Student: The target is a HepT-like ribonuclease domain-containing protein from Mycoplasmopsis.

Target sequence: MKYIYKNKEIQDLMDQIHFWTGSIIHCIQKLEYKLALLVSVNKISYWYKKNKNYIEHKQLMIKAEQKAEKELSKLNHESFGRLVNQANQIKILNHNETKELMYIVEFRNKLVHQYFKKLIFSMEDKNIKNILQSDLITFKNIFDISRQWYLNLKQKWIFYAMQYEENIKNN

Starting nanobody, numbered sequentially: QVQLQESGGGLVQPGGSLRLSCAASGSISSLAIFGWYRQPPGKQREWVATILGYSYTNYADSVKGRFAISRDNAKNTVYLQMNDLKPEDTAVYYCNANTLGSHSWGQGTQVTVSS

In silico complex, binder last:
Amino acid sequence: MKYIYKNKEIQDLMDQIHFWTGSIIHCIQKLEYKLALLVSVNKISYWYKKNKNYIEHKQLMIKAEQKAEKELSKLNHESFGRLVNQANQIKILNHNETKELMYIVEFRNKLVHQYFKKLIFSMEDKNIKNILQSDLITFKNIFDISRQWYLNLKQKWIFYAMQYEENIKNN
Amino acid sequence: QVQLQESGGGLVQPGGSLRLSCAASGSISSLAIFGWYRQPPGKQREWVATILGYSYTNYADSVKGRFAISRDNAKNTVYLQMNDLKPEDTAVYYCNANTLGSHSWGQGTQVTVSS
Repeated sequence: MKYIYKNKEIQDLMDQIHFWTGSIIHCIQKLEYKLALLVSVNKISYWYKKNKNYIEHKQLMIKAEQKAEKELSKLNHESFGRLVNQANQIKILNHNETKELMYIVEFRNKLVHQYFKKLIFSMEDKNIKNILQSDLITFKNIFDISRQWYLNLKQKWIFYAMQYEENIKNN
Repeated sequence: QVQLQESGGGLVQPGGSLRLSCAASGSISSLAIFGWYRQPPGKQREWVATILGYSYTNYADSVKGRFAISRDNAKNTVYLQMNDLKPEDTAVYYCNANTLGSHSWGQGTQVTVSS
């Protein structure tokens, strides 16, 4: 629905809110996918180490690839919150990192399920301009923290990928 | 609802420092995002700093490198350390708590930077 707002200033603020909502959701989905990859690789690396002395190398690599594909498919159907908790359980995330990512999970849930419903009533508020300006600052900051976490997980991925390749070469 | 009480404002010379405190009470959400805003004389309220989550901070360009926002979760208190103060930092400073669809503001504390 194209909005007919009381004036151009409120229209411009709502356009920005819509833009940053899309940017936040996109960034969080990329973050979720990267975390699933990290969890998958870690579980397969552990399995590989336990089985390398009992399975022929060629067969071991085939089984490792099959397990990685199965695990990633499974993890892509998990909720973001459950994925964060799994990552903590296998020590990919420490306690503070888990709390920071759970904060992002809770924010996404409120954005998706509550924010725009509440905004229907806030549009009648005399202070709607100040409300939207404060929300916009919040959205920009949530995007920034989510993007920084995406980069942080990308660095963790590179680290684990390099460790996995080194372990294979030394066998 | 969250109630906010600012303190620590005052008169200071240019180059000086002040530490503002914002005590939060009531039902405080773990999702709450705290910020500092200021309103200079005759001007609109402007954003100064935000702290979200446990360690993420962000600042307006005009205060970056001089101001630091922090949070003590045990005391439910948010701080703004203001260093190298300039006359243009003169304003009423407000604390804000934002929980998406719920906003709380303090009553403000005056900061005056004057020789």

Tutor: All structures here are computer models, and the binding effects are predicted from them, not measured.

Student: Tell me whether G53->S, Y56->Q and L100->E together affect binding.

Tutor: They seem to: predicted binding weakens greatly. The binder's Y56 originally rests against target E100, I145 and W149, and its L100 against F107, K110, Y115 and F139. Charge probably suits that largely aromatic pocket poorly, but the mutant has no reliable pose, and no single substitution can be blamed.

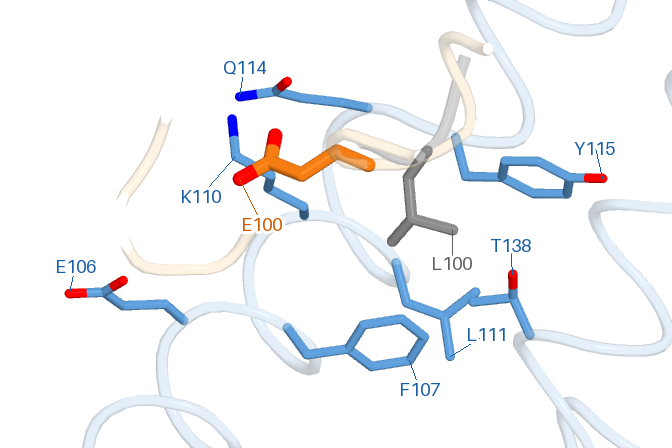
L100->E overlaid on the earlier pose near target F107, K110 and Y115, with the old side chain gray, the new orange and target residues blue. Throughout, dashed lines are the polar contacts of just the one model drawn; only those that persist from model to model count as bonds in the text.

Student: What does G53->M do to affinity?

Tutor: Raises it, in the prediction. This CDR2 glycine only grazes target Y103, whereas methionine lies against E100, Y103 and I145. Its flexible, nonpolar chain likely fills empty space. This mutant becomes the parent.

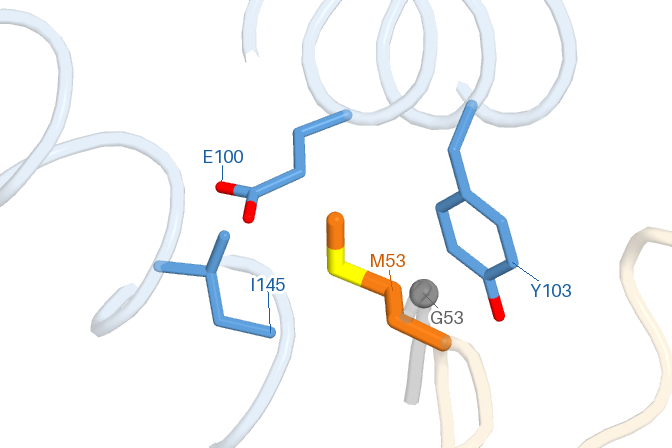
G53->M with target E100, Y103 and I145.

Student: Does L31->K with N98->Y bind better or worse than the parent?

Tutor: Far worse, by prediction. In CDR1, lysine gains a salt bridge to target E106 but loses leucine's contacts with F107 and K110. In CDR3, N98 hydrogen-bonds to target S134, D135 and T138, while tyrosine keeps only the D135 bond. Either loss could contribute.

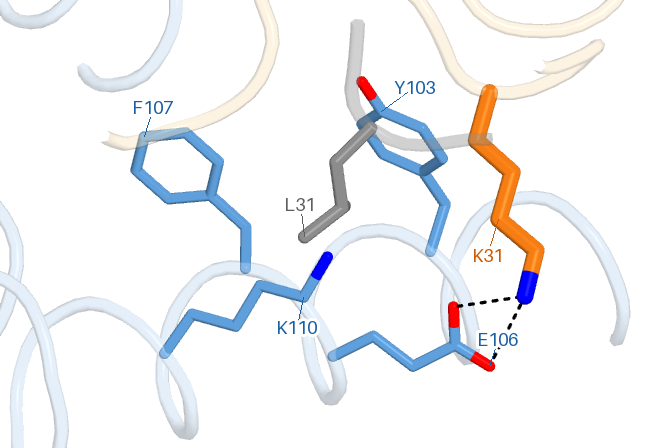
L31->K with target Y103, E106, F107 and K110.

Student: Do T99->L and H103->N affect binding?

Tutor: They aren't predicted to, so the parent stays. In CDR3, L99 keeps the backbone hydrogen bond to target K110 and adds one to K118. N103 trades histidine's contacts with target I131 and D135 for a bond to S134, which the binder's N96 and N98 stop bonding to. Gains and losses may cancel.

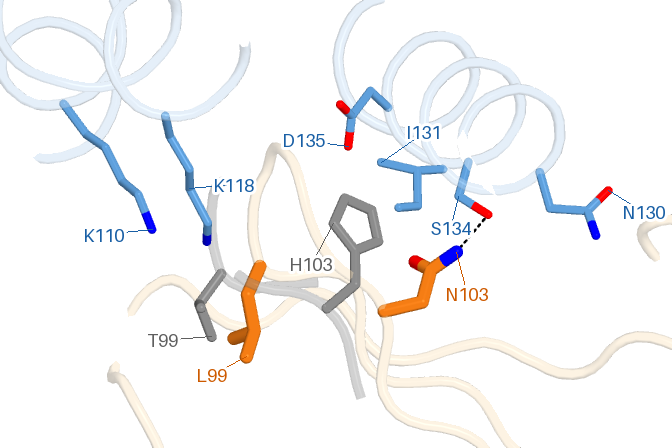
T99->L and H103->N with target K110, K118, I131, S134 and D135.

Student: What do S55->T and G101->A do to affinity?

Tutor: They raise predicted affinity, and both carry forward. The contacts don't explain it: binder position 55 has no consistent partner either way, and position 101 goes from brushing target Y115 and K118 to brushing Q114 and K118. The added methyl groups might steady the loops.

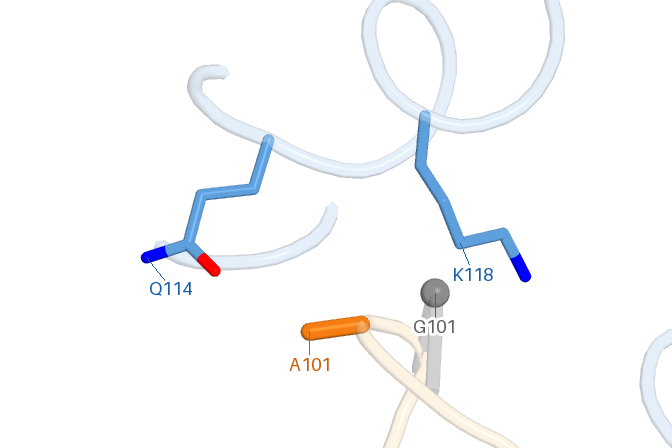
G101->A with target Q114 and K118.

Student: I'm deciding whether to order N58->Q. Is it better or worse than the parent?

Tutor: Worse; predicted binding drops. N58, in CDR2, hydrogen-bonds to target N141, while glutamine merely touches it. The amide is the same, but the extra carbon probably misplaces it.

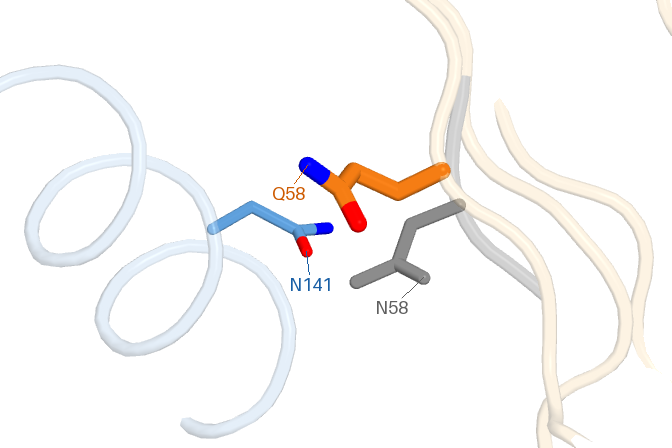
N58->Q with target N141.

Student: Tell me whether A101->W affects binding.

Tutor: It doesn't appear to in the model, so alanine stays. Tryptophan turns a glancing contact with target K118 into close packing and a backbone hydrogen bond, but the binder's T99 loses its bond to K110. There seems to be room for bulk without much reward.

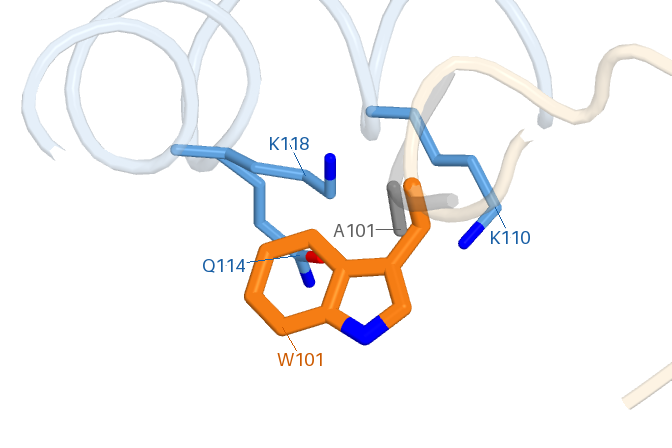
A101->W with target K110, Q114 and K118.

Student: What does H103->F do to affinity?

Tutor: Reduces it, according to the prediction. Histidine touches target I131 and hydrogen-bonds to D135. Phenylalanine lies against N127, N130 and I131 but cannot make that bond, suggesting this spot prefers a polar side chain.

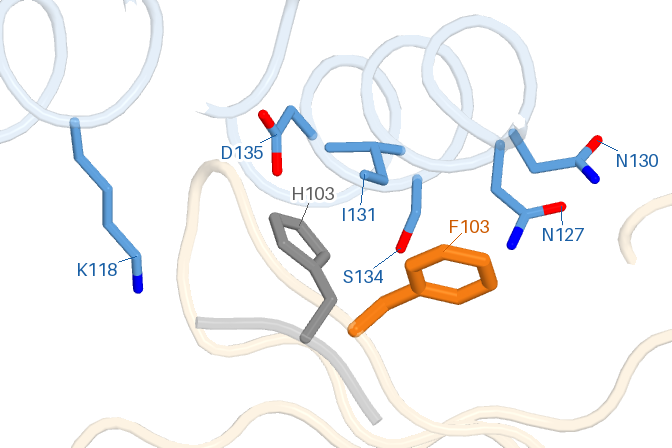
H103->F with target N127, N130, I131 and D135.

Student: Is M53->F with H103->A better or worse than the parent?

Tutor: Worse; modelled binding drops. In the parent, M53 reaches target E100, Y103, I104 and I145, while the rigid phenylalanine meets only Y103. Alanine gives up target I131 and D135 and just skims S134. I can't separate the effects.

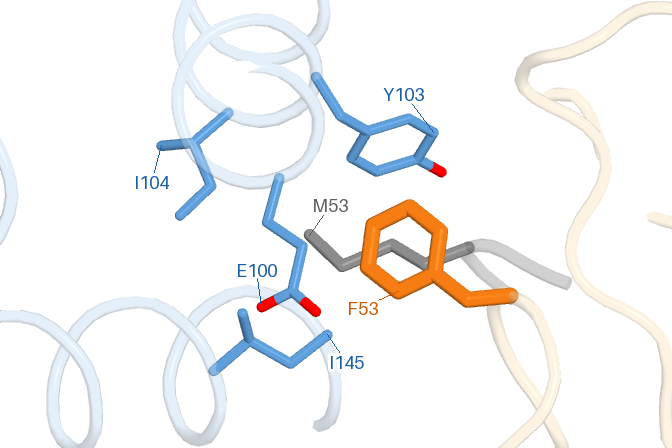
M53->F with target E100, Y103, I104 and I145.

Student: Does N98->Y alone affect binding?

Tutor: It seems to: predicted binding falls sharply. Tyrosine presses against target D135 and T138 and still bonds to D135, but asparagine's hydrogen bonds to S134 and T138 disappear. A compact amide, both donor and acceptor, apparently fits this polar cluster far better. That could account for the drop in the earlier pairing with L31->K, leaving lysine's own effect unknown.

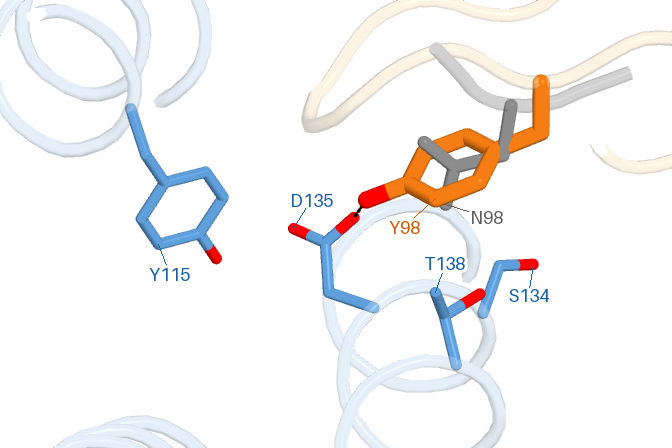
N98->Y with target S134, D135 and T138.

Student: What does N58->H do to affinity?

Tutor: Lowers it, as modelled. Like glutamine, histidine touches target N141 without hydrogen-bonding to it, and the nearby binder residue Y56 also changes partners. Being polar seems insufficient without asparagine's geometry.

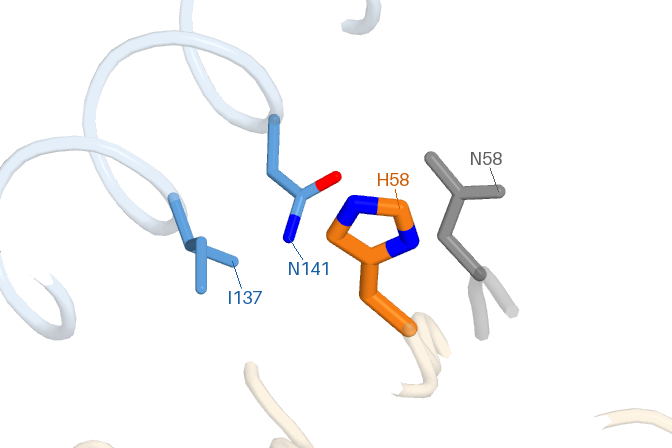
N58->H with target I137 and N141.

Student: Would S30->Y with N98->M bind better or worse than the parent?

Tutor: Predicted binding is far worse, and no dependable pose emerges. In the parent, S30 of CDR1 hardly meets target Y103. Methionine cannot reproduce N98's hydrogen bonds to target S134, D135 and T138, so it is the likelier cause, though the new tyrosine may contribute.

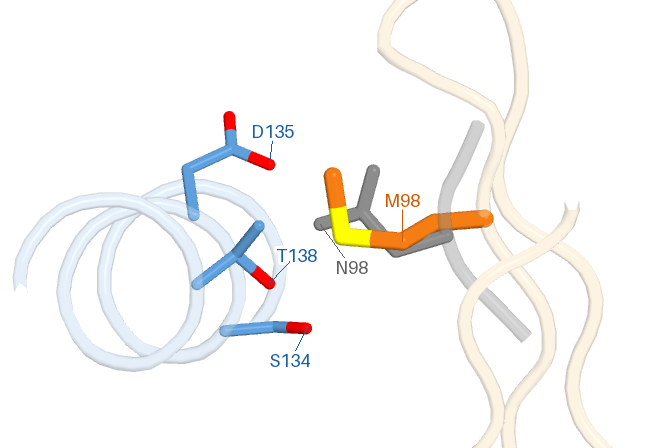
N98->M with target S134, D135 and T138.

Student: Tell me whether S29->D affects binding.

Tutor: It isn't predicted to, and serine stays. This CDR1 position goes from grazing target K110 to forming a salt bridge with it. Charge pairs at an interface's edge often gain little, because water already satisfies both partners, and that may apply here.

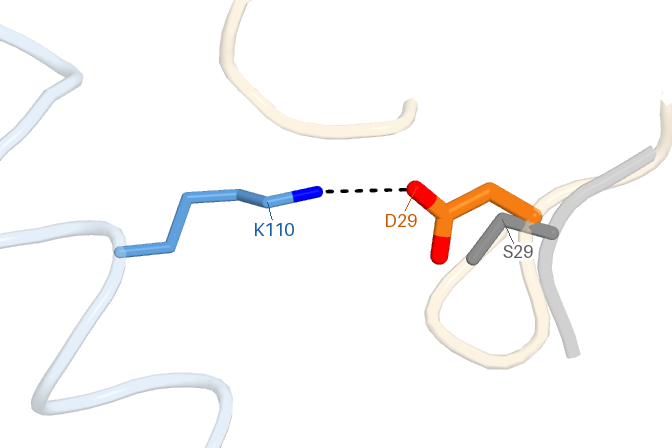
S29->D with target K110.

Student: What do I33->V, Y56->R and H103->N do to affinity?

Tutor: Together they raise predicted affinity, giving a new parent. In CDR1, valine keeps isoleucine's contact with target T138 and adds F107. In CDR2, arginine stays against target I145 but exchanges tyrosine's N141 and D144 contacts for a salt bridge to E100 and a hydrogen bond to Q148. Its long stem and charged tip plausibly suit that mixed surface. N103 keeps target I131 and D135, adding a bond to the I131 backbone. This mutant alone can't assign the credit.

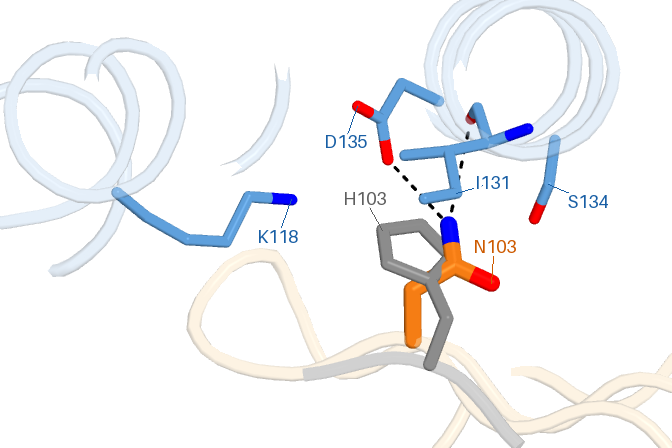
H103->N with target I131, S134 and D135.

Student: Does the reversal, N103->H, bind better or worse than this parent?

Tutor: Neither; the prediction is about the same, so asparagine stays. Histidine loses the bond to the target's I131 backbone but still touches I131 and bonds to D135. The preceding gain therefore probably comes from I33->V, Y56->R or both.

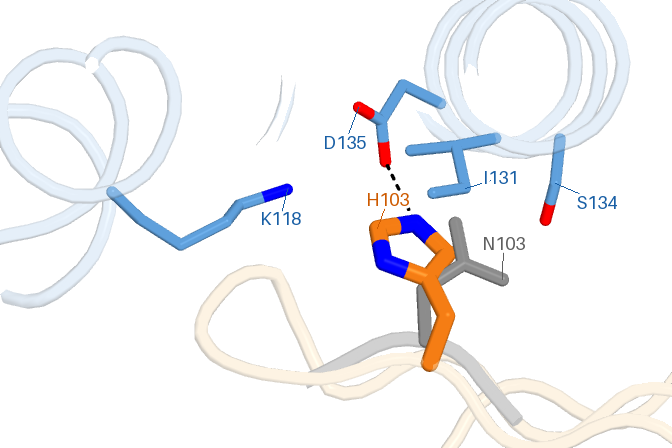
N103->H with target I131, S134 and D135.

Student: Which design is best overall?

Tutor: The one carrying I33->V, G53->M, S55->T, Y56->R, G101->A and H103->N. It is predicted to bind far better than the start, with a confidently modelled interface.

Final sequence: QVQLQESGGGLVQPGGSLRLSCAASGSISSLAVFGWYRQPPGKQREWVATILMYTRTNYADSVKGRFAISRDNAKNTVYLQMNDLKPEDTAVYYCNANTLASNSWGQGTQVTVSS

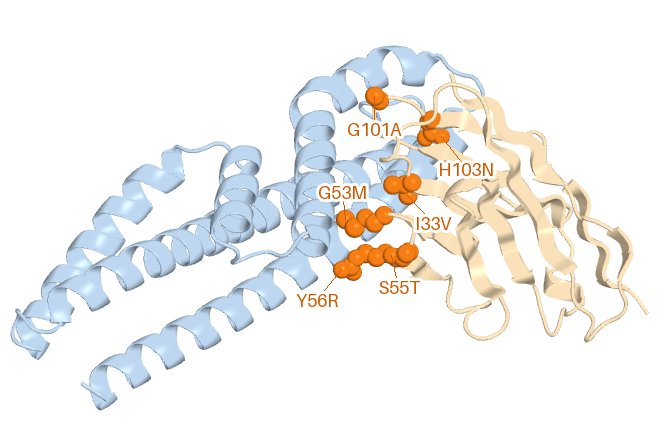
The final complex, with the target pale blue, the binder pale orange and side chains that differ from the start as orange spheres.

Student: What does this target want from a binder?

Tutor: The predictions favor nonpolar side chains over the target's Y103, F107, Y115 and I145. Binder M53 has the most direct support, while L31, V33, L52 and L100 cover that surface without having been varied singly. Arginine at binder position 56 complements target E100 and Q148, though its benefit is not separated from V33's. Framework residues Y37, Q44, R45, W47 and W105 extend the interface along target K129 to I137.

At the polar sites, the predictions favor precise hydrogen bonding: binder N98 to target S134, D135 and T138, binder N58 to N141, and asparagine or histidine at binder position 103 near D135. They argue against larger replacements at binder positions 58 and especially 98, and against phenylalanine at 103. Added charge at 29 or bulk at 101 brings no predicted gain.